Biochemist: The site on this cellulose synthase from Acetobacteraceae is a mostly helical, leucine-rich patch mixed with charged and polar groups. How does a binder cover the greasy part while satisfying the rest?

The target sequence: MSLFLREFASGFDEQVGQDARNRFLRTVGANMAARLALPRCDTVEELELEINALLSLIGWGQAGLTLDRDRQCLQVRHRGLPRIGALGAPAGYWLAACLAGMYETWIGRQPGAQNDCVMTWRPDQDCPDGTIVLDYGAVQK

The starting 64-residue minibinder: MSAAERRRYQLRLARRAIRKFRRAGDPDEVLLREAIAHARDRAAESGDPAFEEVVRELEEILRQ

Structure prediction before any mutation:
Amino acid sequence: MSLFLREFASGFDEQVGQDARNRFLRTVGANMAARLALPRCDTVEELELEINALLSLIGWGQAGLTLDRDRQCLQVRHRGLPRIGALGAPAGYWLAACLAGMYETWIGRQPGAQNDCVMTWRPDQDCPDGTIVLDYGAVQK
Amino acid sequence: MSAAERRRYQLRLARRAIRKFRRAGDPDEVLLREAIAHARDRAAESGDPAFEEVVRELEEILRQ
């Protein structure tokens, strides 16, 4: 129900603000990832395949994973995240924090995952072809 | 990626999803019903009998 989701998301943001909304959505994403358990993966290519199989179950698009050695992060290029009007940052990506929670949980539970890595994304990115870019790596200061 | 390559990749994803549900001792029915709905959309869009088989396999799991 598109109208309901837009009004729910708008009302949620009005009541709690974007920071609290994002904290809540990260928790929701972590819980979703727990229900959609990811097997142990030995390569980035295998990780991408398994993540995409899980995303296909809920219709939340598809991921392309690239190891960015220069920035020491795993880049996730995510196409087809459901949009909610113009809400969120980037506009329409109100669910971005949920996606970040999902990836953070999936990737962080892999054997050999580095401690203290988080998923982040740029709230001002353009999202060409409906692709939002997120990065998994150490917190940068 | 060609249309044929995209279709083959999507079938590979679907088969991995089926295996996941089959290995689950008590698969989540809400998730399974959503997966069936998406598989039906893929079958309708493509007309590919392989996606019809995906739908059938998921429906069999739901009935168990």

Structural biologist: Each step tries mutations on the baseline, the best design so far, and carries them forward only if they rank higher. All structures and binding effects here are predicted by a model, not measured in a laboratory.

Biochemist: What do L13K and E34Q do to the binder?

Structural biologist: Leu13, in helix 1, rests on target Asn52 and Ala53; Glu34, in helix 2, grazes target Leu57 and Ile58. The predicted loss is large, with no reliable pose. Lysine may cover that surface less well than leucine.

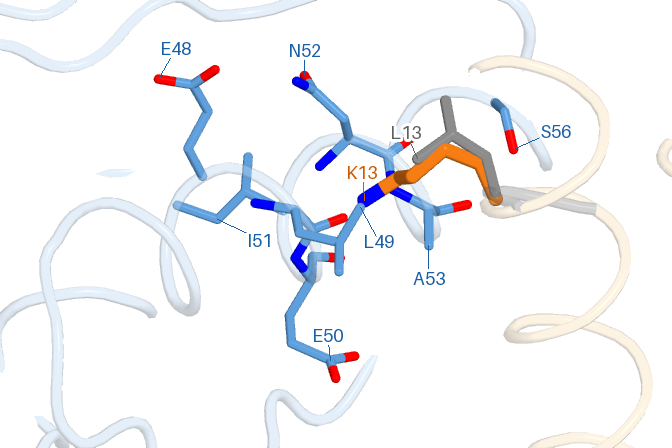
L13K overlaid on the earlier pose near target Asn52 and Ala53, with the old side chain gray, the new orange and target residues blue. The close-ups each come from a single predicted structure, whose polar contacts are dashed; the discussion ignores those that don't recur across predictions.

Biochemist: And L13K with R63A?

Structural biologist: The same leucine goes, along with Arg63 in helix 3, which has no lasting target contact. This also underperforms badly in silico and finds no settled position. Suspicion falls on the shared L13K.

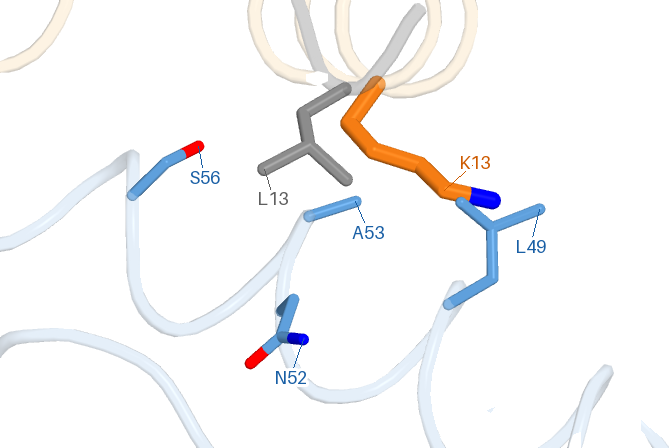
L13K overlaid on the earlier pose beside target Asn52, Ala53 and Ser56.

Biochemist: What about Y9H and R12M?

Structural biologist: Both original helix 1 residues lie against target Leu49, and Tyr9 hydrogen-bonds to target Asn52. Predicted binding is sharply reduced. Placement becomes uncertain, perhaps because both contacts with that leucine are disturbed together.

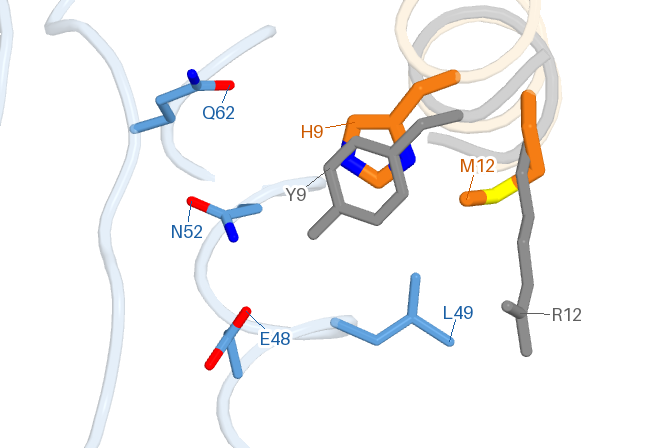
Y9H and R12M near target Leu49 and Asn52.

Biochemist: R12Q with L31I?

Structural biologist: Arg12 touches target Leu49, while Leu31 in helix 2 meets target Leu36 and Leu57. The variant ranks lower. Both replacements keep those contacts and Ile31 adds target Arg35, so the contacts don't explain the loss.

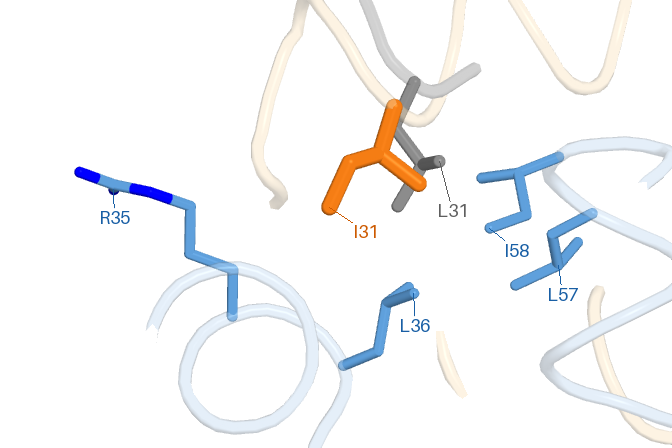
L31I beside target Arg35, Leu36 and Leu57.

Biochemist: How do L13N and H38L fare?

Structural biologist: Leu13 covers target Asn52 and Ala53; His38, in helix 2, leans on target Ile58 and Gly59 and hydrogen-bonds to their backbone. The pair ranks far lower, without a dependable pose. Asparagine offers less nonpolar surface and leucine's side chain cannot hydrogen-bond, so either could be responsible.

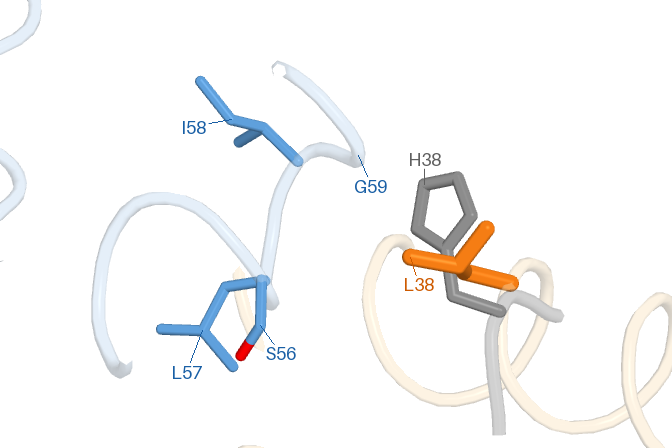
H38L near target Ile58 and Gly59.

Biochemist: And L13A with F21Y?

Structural biologist: Leu13 sits on target Asn52 and Ala53, and Phe21, further along helix 1, on target Leu57. The predicted loss is large and the docking unresolved. Alanine may leave a gap, or tyrosine's hydroxyl may suit its greasy neighbor poorly.

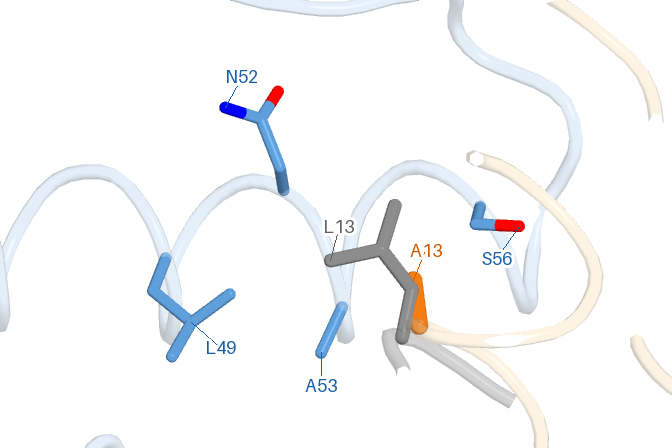
L13A opposite target Asn52 and Ala53.

Biochemist: What happens with Y9F and R16G?

Structural biologist: Tyr9 hydrogen-bonds to target Asn52, Arg16 forms a salt bridge with target Glu50, and both touch target Leu49. Predicted binding is greatly reduced, and no trustworthy pose emerges. Neither replacement can make those polar links, and glycine may also loosen helix 1.

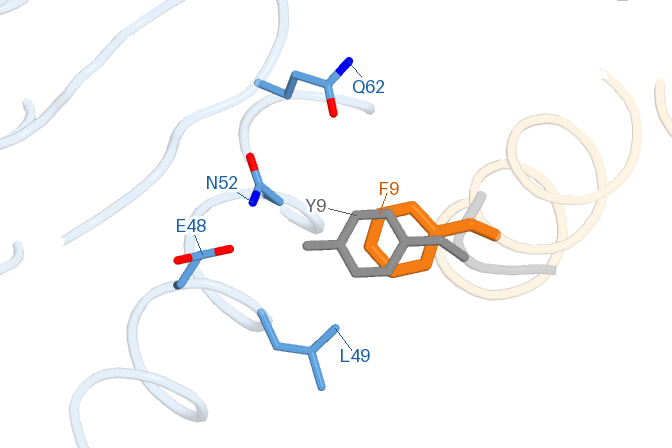
Y9F beside target Leu49 and Asn52.

Biochemist: Y9T and K20V?

Structural biologist: Tyr9 meets target Leu49 and Asn52; Lys20, also in helix 1, lies across target Leu36 and Leu54 and hydrogen-bonds to the target's Ala37 backbone. This underperforms heavily in silico, with no clear placement. Short, beta-branched side chains probably lack the reach, and they favor helices less.

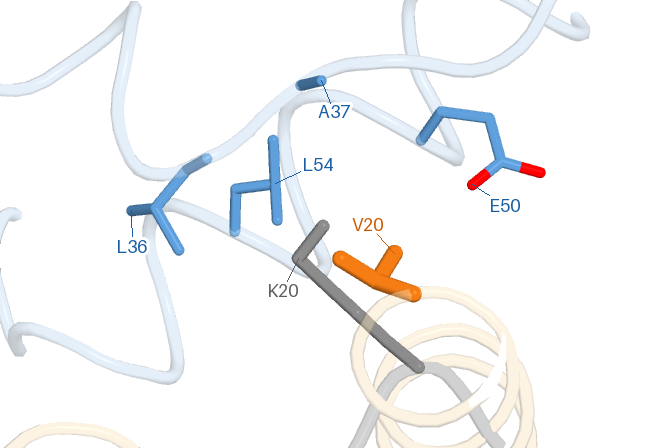
K20V near target Leu36, Ala37 and Leu54.

Biochemist: What about L13K with A17L?

Structural biologist: Leu13 contacts target Asn52 and Ala53, and Ala17, a turn along, target Leu57. Predicted binding is improved, making this the baseline. Lys13 keeps both contacts and Leu17 spans target Ala53 and Leu57. Binder His38 shifts onto that leucine as Phe21 leaves it. Since L13K featured in earlier losses, Leu17's added nonpolar bulk probably makes the difference, though it is never tested alone.

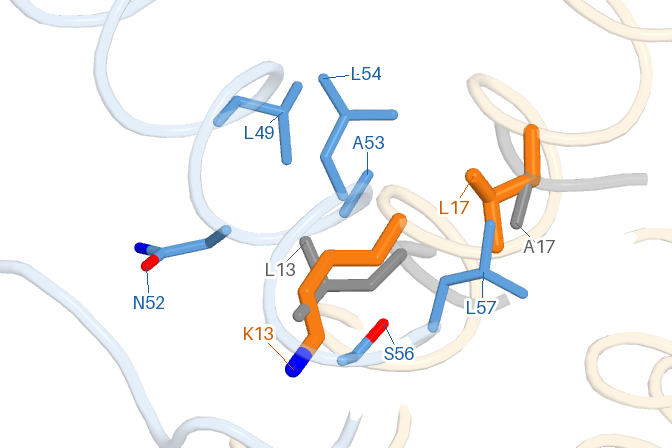
L13K and A17L facing target Asn52, Ala53 and Leu57.

Biochemist: And R6F with H38L?

Structural biologist: Arg6, in helix 1, has no steady partner; His38 now touches target Leu57 and hydrogen-bonds to the target backbone at Ser56 and Leu57. The variant ranks far lower and cannot be placed reliably. Losing those bonds is a plausible cause.

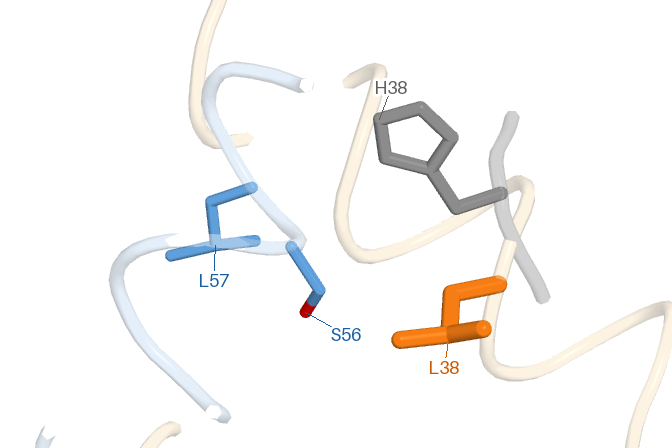
H38L beside target Ser56 and Leu57.

Biochemist: How about R12Q and K20Y?

Structural biologist: Arg12 touches target Leu49 and here forms a salt bridge with target Glu45; Lys20 meets target Leu54 and the Ala37 backbone. The pair outperforms the baseline in silico and replaces it. Gln12 keeps the leucine contact without the bridge. Tyr20 covers target Leu36 and Leu54 and hydrogen-bonds to the target's Arg35 backbone, while binder Arg23 takes over the bond to target Ala37. A ring with a polar tip plausibly suits this mixed surface.

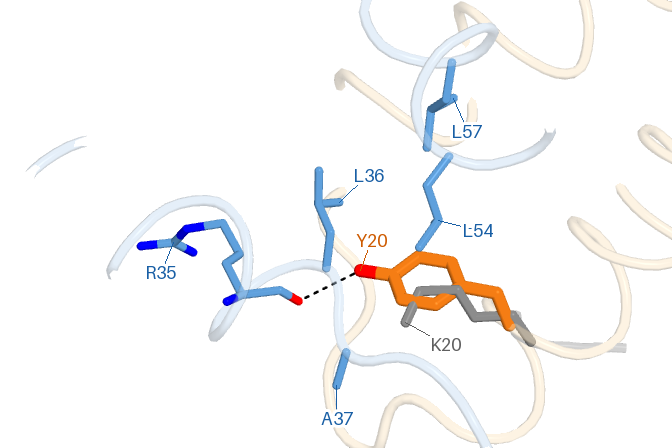
K20Y among target Arg35, Leu36 and Leu54.

Biochemist: M1S with H38Q?

Structural biologist: Neither the terminal Met1 nor, in this baseline, His38 holds a steady target contact. The result is a predicted gain, and both mutations are kept. Ser1 stays free, but Gln38 hydrogen-bonds to the target backbone at Ser56 and Leu57, making its amide the likelier cause. Binder Lys13 also gains a hydrogen bond to target Ser56, and Glu34 settles against target Leu57.

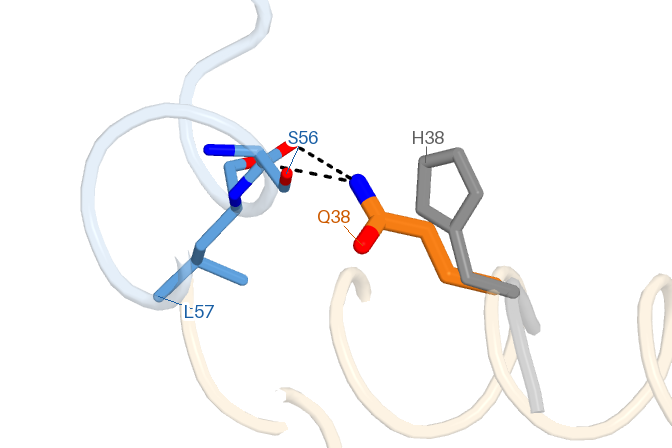
H38Q next to target Ser56 and Leu57.

Biochemist: What do A35T and Q38D do?

Structural biologist: Binder Ala35, in helix 2, brushes target Leu57, and Gln38 makes those backbone bonds. Predicted binding is much reduced. Thr35 still only brushes the leucine, and Asp38 loses steady contact, probably because aspartate is shorter and cannot donate hydrogen bonds to backbone carbonyls.

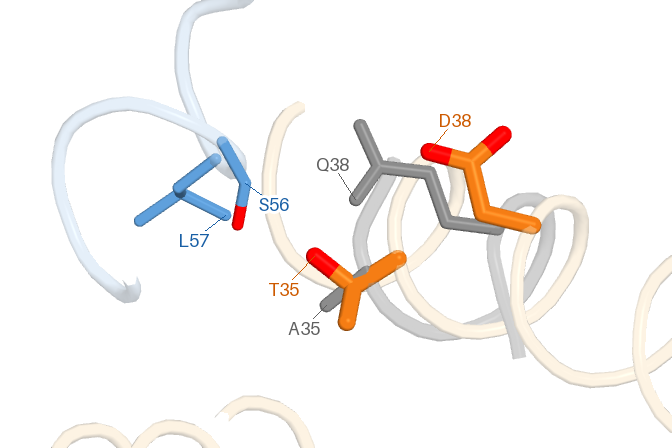
Q38D and A35T near target Ser56 and Leu57.

Biochemist: And Y9R with Q38H?

Structural biologist: Tyr9 engages target Leu49 and Asn52, and Gln38 the target's Ser56 and Leu57 backbone. This ranks far lower. Arg9 finds no stable partner, while His38 touches and bonds to target Leu57 only. Binder Gln12 and Lys13 also lose contacts, suggesting the tyrosine helps seat helix 1.

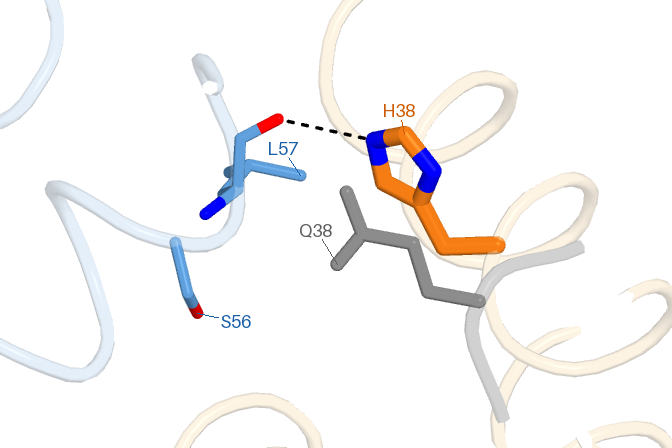
Q38H beside target Ser56 and Leu57.

Biochemist: K13R and Q38L?

Structural biologist: Lys13 lies on target Asn52 and Ala53 and bonds to target Ser56; Gln38 holds the nearby backbone. The variant underperforms in silico. Arg13 keeps the packing but bonds to target Gln62 instead, Leu38 hardly reaches the target, and binder Tyr9 loses its contacts. The lost hydrogen bonds may outweigh the new ones.

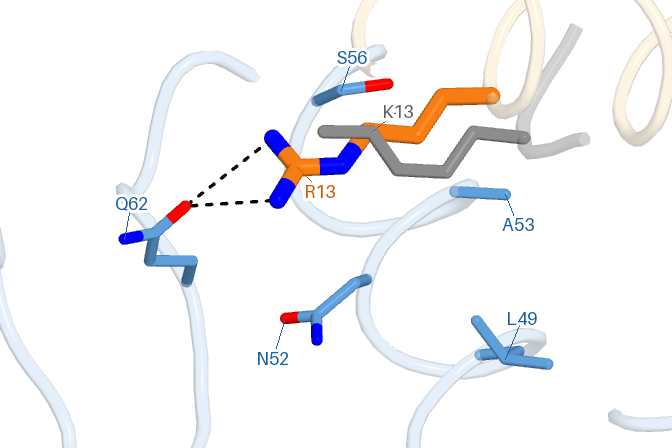
K13R near target Asn52, Ser56 and Gln62.

Biochemist: What about K13R with Y20R?

Structural biologist: Lys13 meets target Asn52, Ala53 and Ser56, and Tyr20 target Arg35, Leu36 and Leu54. There is a large predicted loss and no convincing pose. Arginine may be a poor substitute for a ring over leucines, especially near another arginine.

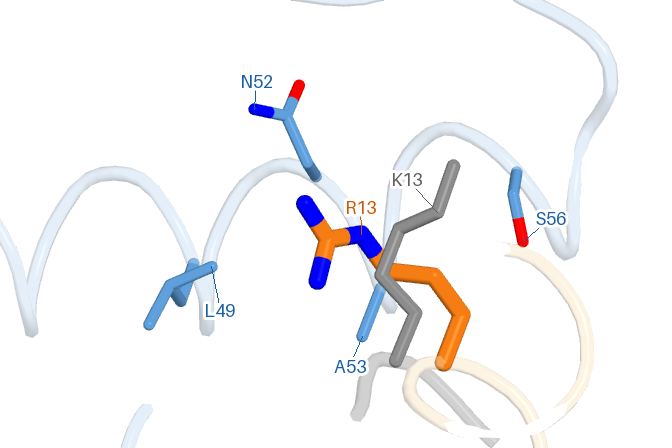
K13R opposite target Asn52, Ala53 and Ser56.

Biochemist: How do R23W and Q38N fare?

Structural biologist: Arg23, in helix 1, touches target Pro39 and bonds to the target backbone at Ala37, as Gln38 does at Ser56 and Leu57. The pair ranks much lower. Trp23 lies against target Ala37, Leu38 and Pro39 without the hydrogen bond, and the shorter Asn38 only skims the target. Extra packing apparently cannot replace those bonds.

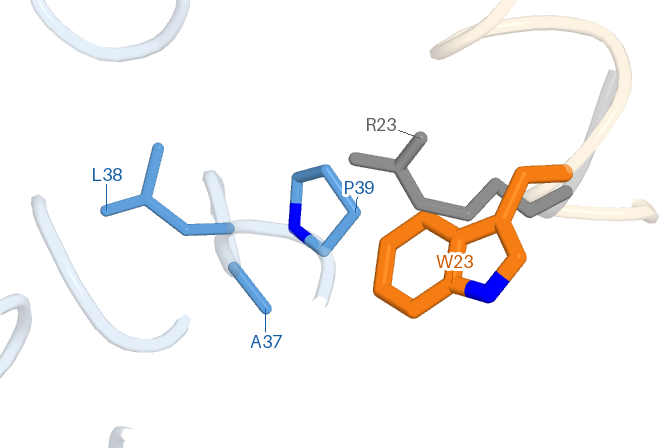
R23W beside target Ala37, Leu38 and Pro39.

Biochemist: Y20E with Q38S?

Structural biologist: Tyr20 covers target Leu36 and Leu54, and both it and Gln38 hydrogen-bond to the target backbone. Predicted binding is strongly reduced, leaving the pose uncertain. Glutamate would put charge against leucines, and serine is probably too short.

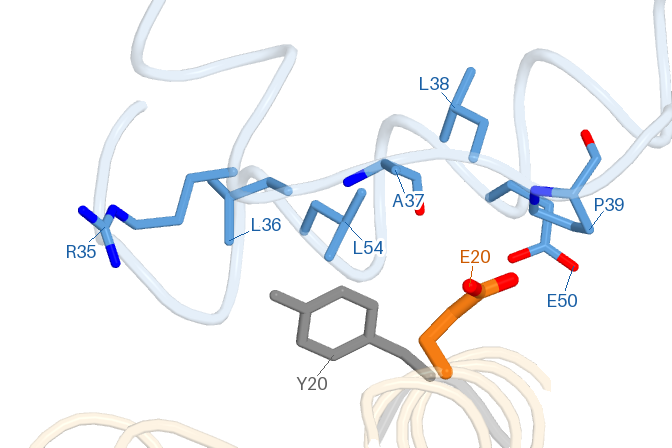
Y20E overlaid on the earlier pose near target Arg35, Leu36 and Leu54.

Biochemist: And A35W with Q38T?

Structural biologist: Binder Ala35 grazes target Leu57, while Gln38 bonds to the backbone there and at target Ser56. The predicted loss is large. Trp35 does rest on the leucine, but Thr38 has no steady contact, and binder Lys13 and Arg23 lose their hydrogen bonds. Added bulk again seems not to compensate.

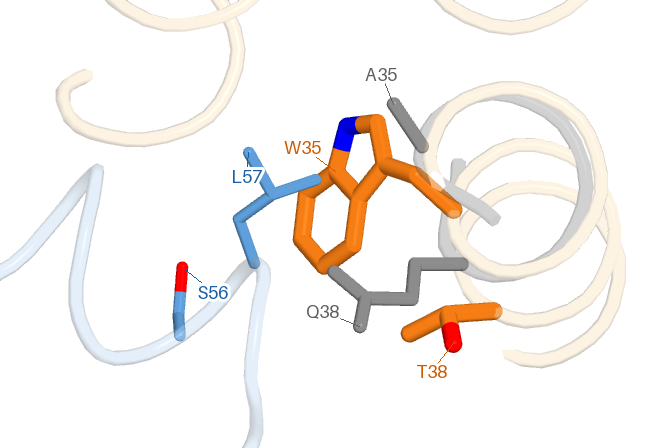
Q38T and A35W near target Ser56 and Leu57.

Biochemist: Which design ranks highest overall?

Structural biologist: The one carrying M1S, R12Q, L13K, A17L, K20Y and H38Q. It far outperforms the start in silico, with a confidently predicted interface.

Its sequence: SSAAERRRYQLQKARRLIRYFRRAGDPDEVLLREAIAQARDRAAESGDPAFEEVVRELEEILRQ

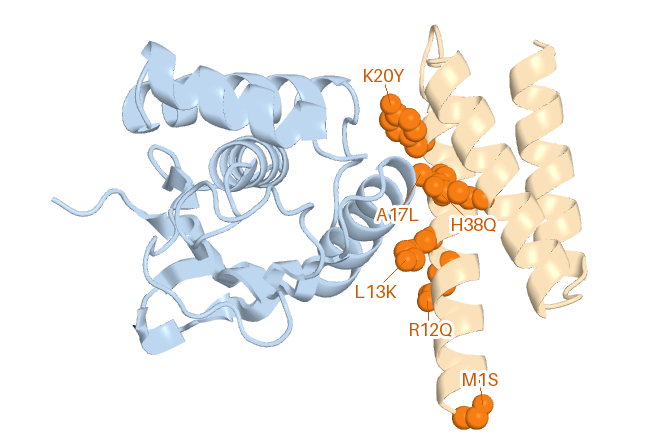
The final complex, with the target pale blue, the binder pale orange and side chains that differ from the start as orange spheres.

Biochemist: So what does this target want from a binder?

Structural biologist: Mutations come in pairs here, so individual roles are inferred. The predictions favor nonpolar cover in the middle, with binder Leu17, Phe21 and Leu31 gathered on target Leu57. They also favor tyrosines that both pack and hydrogen-bond: Tyr9 at target Leu49 and Asn52, and Tyr20 at target Leu36, Leu54 and the Arg35 backbone.

Around these they favor long hydrogen-bond donors: Arg16 to target Glu50, Arg23 to the target's Ala37 backbone, Gln38 to its Ser56 and Leu57 backbone, and Lys13 to its Ser56, provided Leu17 is present. They argue against replacing those tyrosines, putting short or nonpolar side chains at binder position 38, and trading backbone hydrogen bonds for bulk.